Scientist: How can an antibody grip a surface where acidic side chains sit among aromatic and aliphatic ones? That is the problem at this site on a DNA-entry nuclease from Bacillales.

The target sequence is MSLIDGSVKYDDQGRMKYHPKYHTRHGKRFTEDELIYLCKFWEIDNIRDLSLGLGKTEMTLASRITNLKKSGKYEVYKAMELSD

The starting Fv is VH: QVQLQQSDAELVKPGASVKISCKASGYTLPRFVMHWAKQKPEQGLEWIGYILPEFGAAKYNEKFKGKATLTADKSSSTAYMQLNSLTSEDSAVYFCKRGSPLHWGQGTTLTVSS VL: DIQMTQSPASLSVSVGETVTITCRASENINNRLAWYQQKQGKSPQLLVYAASNLADGVPSRFSGSGSGTQYSLKINSLQSEDFGSYYCQHYLNTPETFGGGTRLEIK

Predicted structure:
């Protein structure tokens, strides 16, 4: 975003595409704490902030939320307490 | 909870620079995004930009490029905004905030007085 | 960039009246819409997030509604402490932009 901002690409919806510097957890399983954080703040936080904070693309987060809602786990994680 | 504590009010002369700080506490993720906003007295709010402290990466509202410089010290969880070449148009309250509507700093009043 | 158009710019009303403030987004913001109350000399105080969720401690006379590009804040039975400025803000993406504000004055 500073000196290398020109290397950041966006899709047709304006979402930040995968970038190895910023999405350092890309391809890794979500930890339980990451899922709890994601579900607690999905409707509260700016989605780009969540993406940058968790190290996963905006698309990955949106897909995971959709699947958690379909499985009924979204509300379960949302209600859980974060570690530490 | 997350808390954002800003530095004290500043009174400065035109042409000077000022550096406003915002310290985050209670944050549990290793990365956070810090936004900044400007509010002139009795007027609306303008988004200035954000910084990702882990990488020193910042994005600016085009209106504030050259006026504001965002930096951070990730080890102290502190973000900074430097305002350069101050004029009376820069007199305002400046807020740091998360990209969440829940978490705002208390504001730092900047007065640029000749 | 997503532009937020807020109306009205000001209102002068009596205690006990009901008011509605509206915001229109230039594109769908998927309910990532906050409403703030701001008293002079203070930071904005969150009233509503996610378009319709009341923040903790906010009186039930406040309510938010809307979806897509059209959103509203309703204040039933105004109290004298409700005067001040009100702002909407989207937080879907960056830049996060604000409505121009509504000054609510009590007659």
């Amino acid at each position: 975003m500073s000196l290398i901002d020109g290397s950041v690409k966006y899709d047709d919806q304006g979402r930040m595409k995968y970038h190895p510097k910023y999405h350092t957890r890309h391809g890794k399983r979500f930890t339980e704490d990451e899922l709890i954080y994601l579900c607690k703040f999905w409707e509260i936080d700016n989605i780009r902030d969540l993406s940058l904070g968790l190290g996963k693309t905006e698309m990955t987060l949106a897909s995971r939320i959709t699947n958690l809602k379909k499985s009924g786990k979204y509300e379960v994680y949302k209600a859980m307490e974060l570690s530490d | 909870q997350v808390q954002l504590q800003q530095s004290d009010a500043e009174l400065v002369k035109p042409g000077a620079s000022v550096k406003i700080s915002c310290k985050a506490s209670g944050y549990t993720l290793p990365r956070f995004v810090m936004h900044w906003a400007k509010q002139k007295p009795e007027q609306g709010l303008e988004w200035i930009g954000y910084i990702l402290p882990e990488f020193g990466a910042a994005k600016y509202n085009e209106k504030f490029k050259g006026k504001a410089t965002l930096t951070a010290d990730k080890s102290s969880s502190t973000a900074y905004m430097q305002l350069n070449s101050l004029t009376s148009e820069d007199s305002a309250v400046y807020f740091c905030k998360r990209g969440s509507p829940l978490h705002w700093g208390q504001g730092t009043t900047l007065t640029v007085s000749s | 960039d997503i532009q937020m158009t807020q109306s009205p710019a000001s209102l002068s009303v009596s205690v006990g009246e009901t008011v509605t403030i509206t915001c229109r987004a230039s594109e769908n913001i998927n309910n990532r819409l906050a409403w703030y109350q701001q008293k002079q000399g203070k930071s904005p105080q969150l009233l509503v997030y996610a378009a319709s969720n009341l923040a903790d401690g906010v009186p039930s006379r406040f309510s938010g509604s809307g979806s897509g590009t059209q959103y509203s804040l309703k204040i039933n039975s105004l109290q004298s402490e409700d005067f001040g400025s009100y702002y909407c803000q989207h937080y879907l993406n960056t830049p996060e932009t604000f409505g121009g504000g509504t000054r609510l004055e009590i007659k």

Colleague: It must cover greasy patches while finding partners for the polar groups it buries. All structures and outcomes here are unverified computed predictions, not measurements. H: and L: mark the heavy and light chains, target residues have no prefix, and numbering is sequential along each chain.

Scientist: Is H:S100V with H:P101D, in CDR-H3, favourable for binding?

Colleague: Strongly unfavourable, by prediction, with no reliable pose. H:S100 hydrogen-bonds to D45 and H:P101 rests against I44. Valine lacks the hydroxyl, and aspartate brings charge to a greasy contact, so either could be responsible.

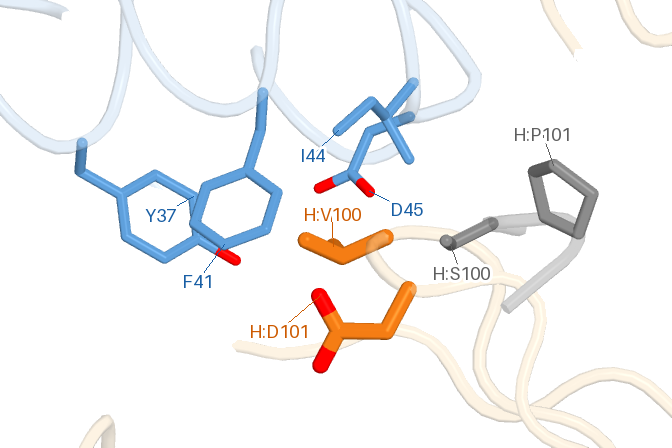
H:S100V and H:P101D are laid onto the earlier pose near Y37, F41, I44 and D45, with old side chains gray, new ones orange and target residues blue. Only one of the repeated predictions is pictured each time, with dashes for its possible hydrogen bonds; only those that persist from model to model count as bonds in the text.

Scientist: Is a variant with H:L29A and H:G99D worse than the baseline?

Colleague: Yes, it is predicted to bind far worse, and has no dependable placement. Alanine shortens a side chain touching Y37. The H:G99 backbone hydrogen-bonds to N46 and D49, so aspartate there probably meets repulsion.

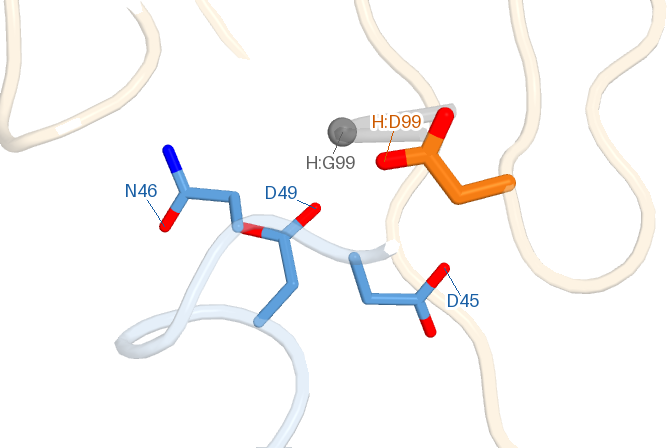
H:G99D is overlaid on the earlier pose beside D45, N46 and D49.

Scientist: Could H:G99D with L:R32Y boost binding?

Colleague: No, predicted binding falls sharply, and the pose is again uncertain. Besides introducing the same acid, this removes a CDR-L1 arginine that hydrogen-bonds to the W42 backbone and lies against W42 and I47.

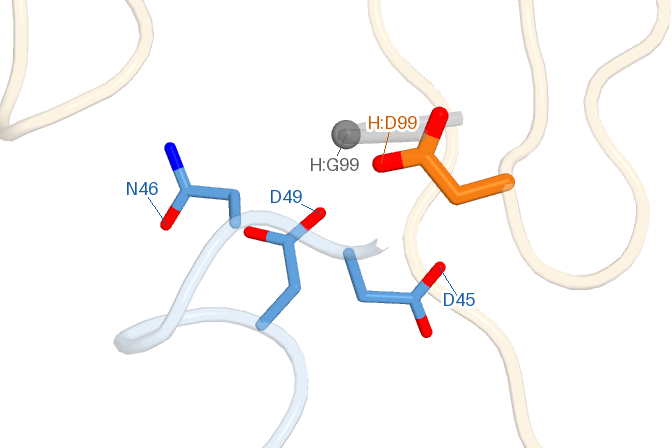
H:G99D appears on the earlier pose with D45, N46 and D49.

Scientist: Do H:V33E and L:Y91S make a better or a worse binder?

Colleague: A much worse one in the model, which cannot place it confidently. H:V33 touches D49 and L52, an awkward spot for another acid. In CDR-L3, L:Y91 covers I44 and D45 and bonds to the E43 backbone, a span serine is unlikely to manage.

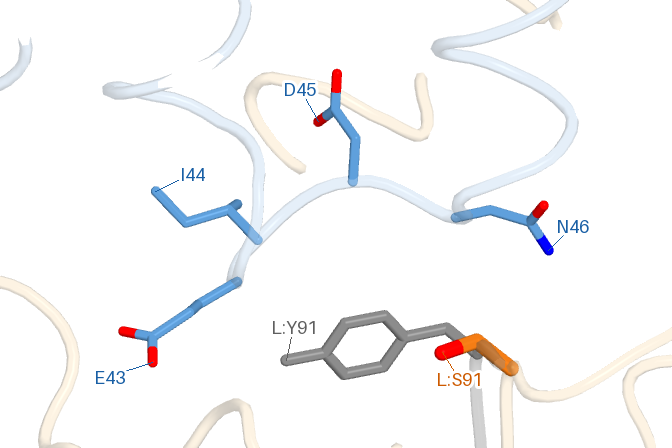
L:Y91S is laid onto the earlier pose near E43, I44, D45 and N46.

Scientist: Is H:G56Y with L:Y91T favourable?

Colleague: It is predicted to be unfavourable. H:Y56 turns a glancing contact with S2 into hydrogen bonds through its own backbone. L:T91 has a backbone bond to N46 but loses tyrosine's contacts with E43, I44 and D45. The H:G99 bonds also disappear, so the losses seem to outweigh the gains.

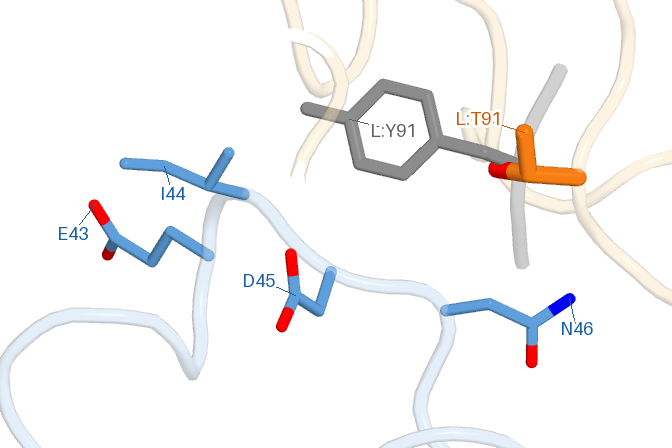
L:Y91T is shown with E43, I44, D45 and N46.

Scientist: Do H:G56N and H:G99P leave us worse off than the baseline?

Colleague: No, this variant is predicted to bind better and becomes the baseline. H:N56 makes no lasting contact. H:P99 trades glycine's hydrogen bonds for packing against D45 and D49, while H:S100 and H:P101 gain contact with F41, and H:P101 and H:L102 leave I44. Proline may stiffen the loop in a useful shape, though its effect is not isolated.

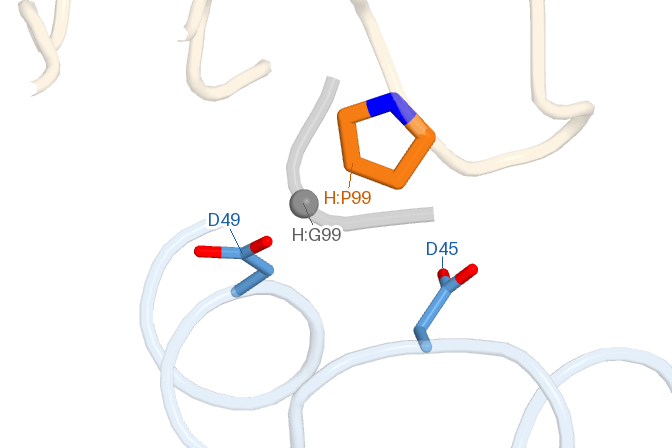
H:G99P is shown near D45 and D49, with the old binder laid onto the new pose.

Scientist: Could H:S100Y with L:N93D strengthen binding?

Colleague: No, it likely weakens it greatly, and no trustworthy pose emerges. H:S100 fits against Y37 and F41 while bonding to D45, so tyrosine may be too bulky. L:N93 only grazes N46, but aspartate adds charge near an acidic stretch.

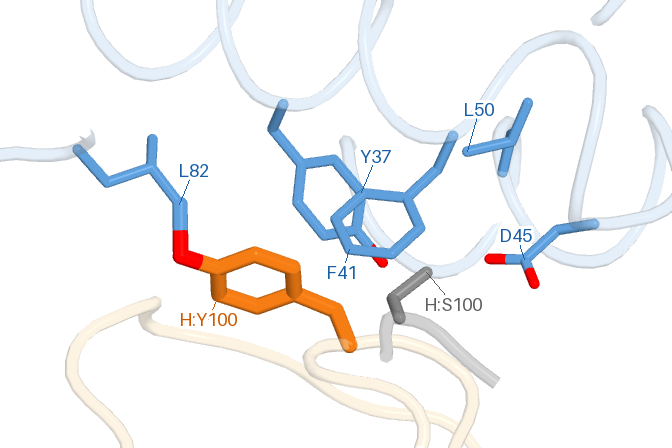
H:S100Y is shown with Y37, F41, D45, L50 and L82.

Scientist: Better or worse with H:K59R and L:Y91D?

Colleague: Far worse by prediction, with the docking unresolved. Arginine preserves the like charge that H:K59 holds near R48. L:D91 replaces the ring covering I44, D45 and N46 with a carboxylate that E43 and D45 probably repel.

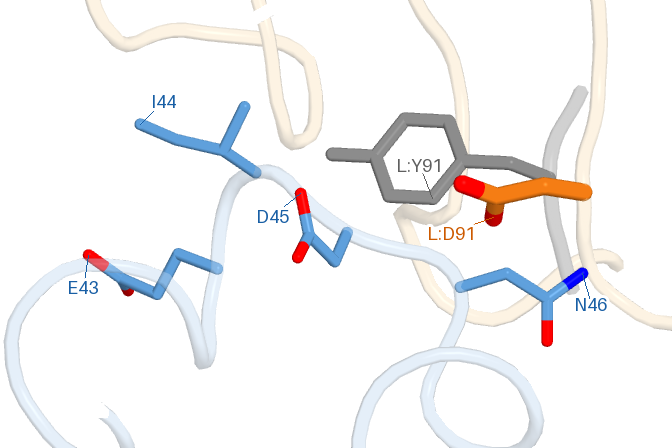
L:Y91D is overlaid on the earlier pose beside E43, I44, D45 and N46.

Scientist: How favourable is H:N56D with L:R32Q?

Colleague: The prediction is very unfavourable, without a settled pose. H:N56 has no stable contact to lose. L:R32 bonds to the W42 and D45 backbones, and glutamine, shorter and neutral, may be unable to bridge them.

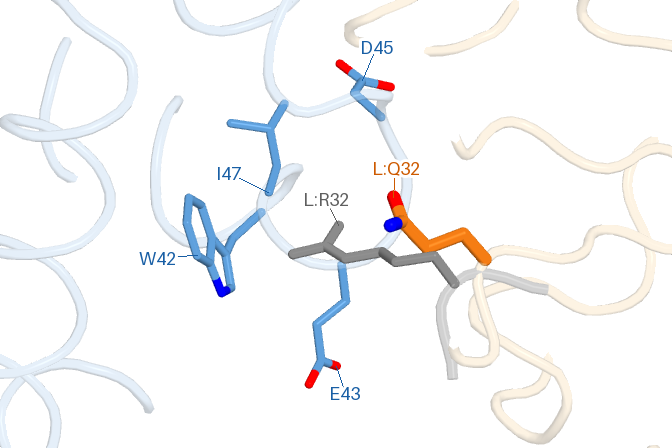
L:R32Q is shown with W42, E43, D45 and I47.

Scientist: Is the binder worse after H:L29I, L:R32Y and L:Y91F?

Colleague: Yes, much worse in the model, which finds no convincing arrangement. Isoleucine reshapes a contact with Y37 and G53, and the arginine is lost again. Phenylalanine keeps the ring but lacks the hydroxyl that presumably bonds to E43. Their shares cannot be separated.

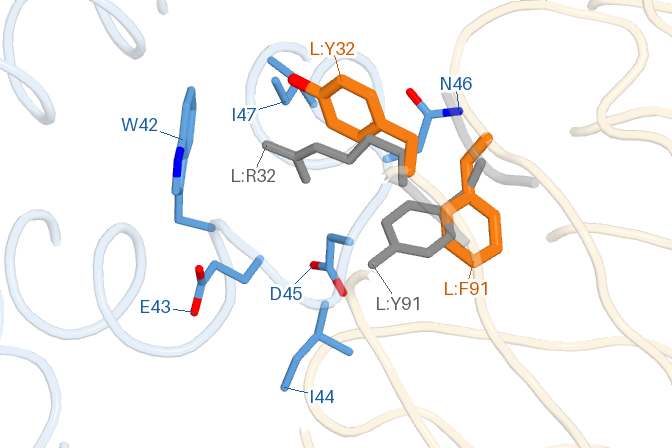
L:Y91F and L:R32Y are laid onto the earlier pose along W42, E43, I44, D45, N46 and I47.

Scientist: Could H:L29Y and H:R31M, in CDR-H1, improve binding?

Colleague: No, a large drop is predicted. H:Y29 keeps Y37 but loses G53. Methionine cannot reproduce the H:R31 hydrogen bonds to T24 and the Y22 and L52 backbones, and makes no steady contact. New packing by H:F32 against Y37, D49 and G53 apparently fails to compensate.

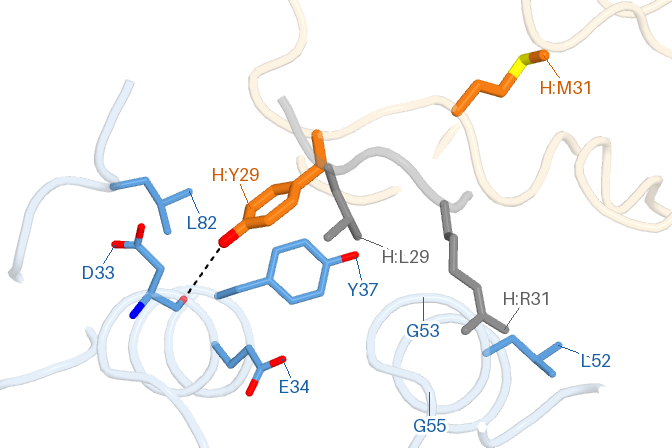
H:L29Y and H:R31M are shown with D33, E34, Y37, L52, G53, G55 and L82.

Scientist: Do H:L52F and H:F55V, in CDR-H2, give a better or a worse binder?

Colleague: A better one, by prediction, so both carry forward. H:F52 still touches the target's Y22 and L52, and H:V55 still touches K21 and Y22. Moving the ring may improve the fit, but unchanged partners leave the gain unexplained. H:R31 exchanges its earlier bonds for one to the G53 backbone, so those bonds appear dispensable.

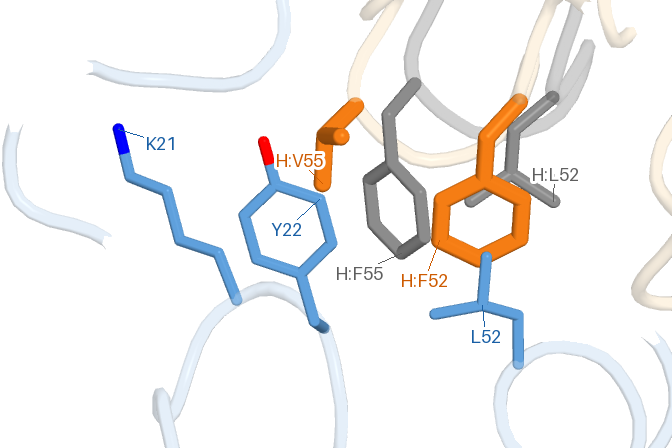
H:F55V and H:L52F are shown with the target's K21, Y22 and L52.

Scientist: Are H:P30T, H:E54K and L:E96Y favourable together?

Colleague: They are predicted to be favourable and form the new baseline. Neither residue at H:30 holds a contact. H:E54 only brushes K21, whereas H:K54 hydrogen-bonds to T24. L:Y96 keeps a bond to N46, adds packing there and removes an acid near D49, plausibly relieving repulsion. H:Y50 engages R48 and H:F32 meets Y37, while H:L29 and H:R31 let go. No single mutation can take the credit.

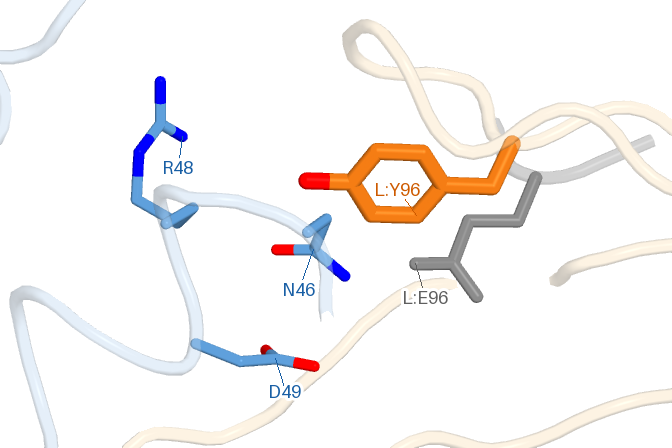
L:E96Y is shown with N46, R48 and D49.

Scientist: Do H:V55H and H:P99G make it worse than that baseline?

Colleague: Yes, predicted binding is far worse. H:H55 keeps valine's partners and adds a bond to the K21 backbone, but H:F52 loses Y22 and H:K54 loses T24. Glycine only skims D49, where proline sits snugly. A looser CDR-H3, a disturbed CDR-H2 or both could explain it.

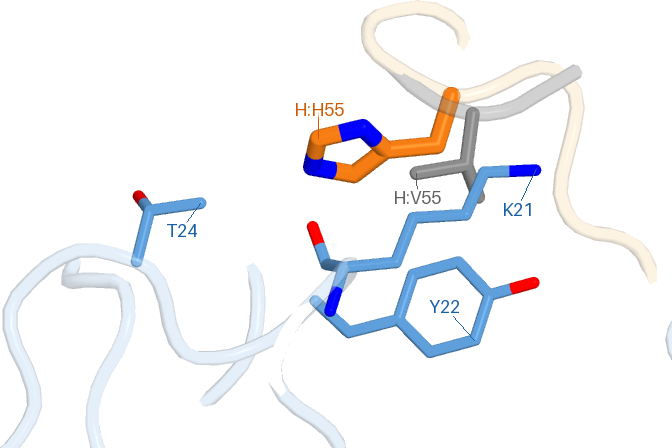
H:V55H is shown with K21, Y22 and T24.

Scientist: Could H:H35N, H:S100Y and L:R32K boost binding?

Colleague: No, they likely reduce it severely, leaving no credible pose. Asparagine may fall short of D49, which H:H35 hydrogen-bonds to, and tyrosine may crowd serine's place by D45. Lysine keeps the charge but lacks arginine's broad guanidinium for bonding to the W42 and D45 backbones.

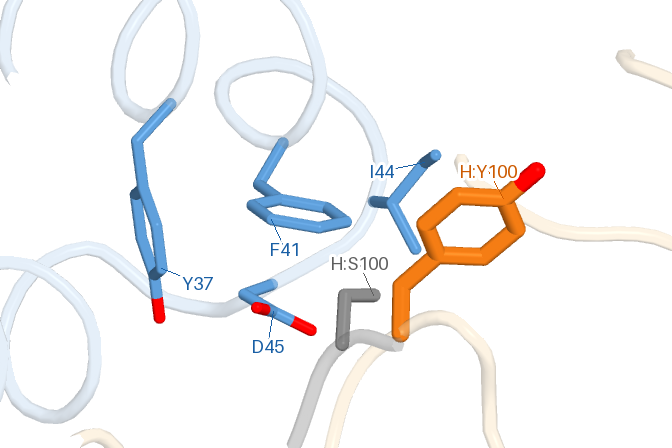
H:S100Y is shown with Y37, F41, I44 and D45.

Scientist: Which design is best overall?

Colleague: The one with H:P30T, H:L52F, H:E54K, H:F55V, H:G56N, H:G99P and L:E96Y. It has a confident modelled interface and is predicted to bind far better than the start.

Its sequence is VH: QVQLQQSDAELVKPGASVKISCKASGYTLTRFVMHWAKQKPEQGLEWIGYIFPKVNAAKYNEKFKGKATLTADKSSSTAYMQLNSLTSEDSAVYFCKRPSPLHWGQGTTLTVSS VL: DIQMTQSPASLSVSVGETVTITCRASENINNRLAWYQQKQGKSPQLLVYAASNLADGVPSRFSGSGSGTQYSLKINSLQSEDFGSYYCQHYLNTPYTFGGGTRLEIK

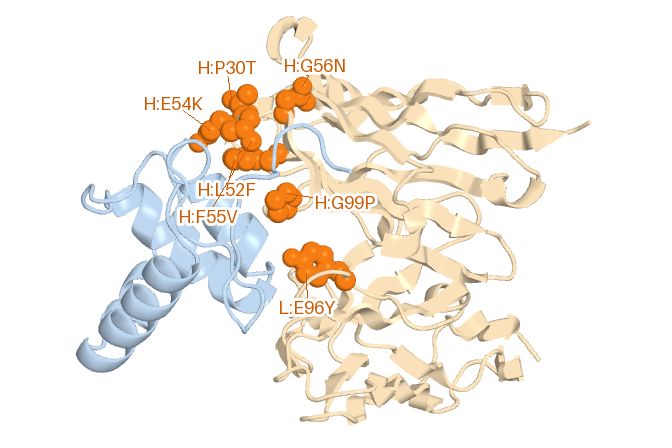
The final complex shows the target in pale blue, the binder in pale orange and side chains differing from the start as orange spheres.

Scientist: What does this target want from a binder?

Colleague: Along W42 to D49, the predictions favour hydrogen-bond donors and close packing: arginine at L:32, tyrosines at L:91 and L:96, histidine at H:35, and a compact H:P99, H:S100, H:P101 loop reaching F41. Around that core, they favour H:F32 against Y37, H:Y50 against R48, nonpolar H:V33, H:F52 and H:V55 over the L52 and Y22 patch, and H:K54 reaching T24.

They disfavour acids facing E43, D45 or D49, extra bulk at H:100, and replacing L:R32 or L:Y91, even conservatively. Every variant combines mutations, so these preferences remain inferences.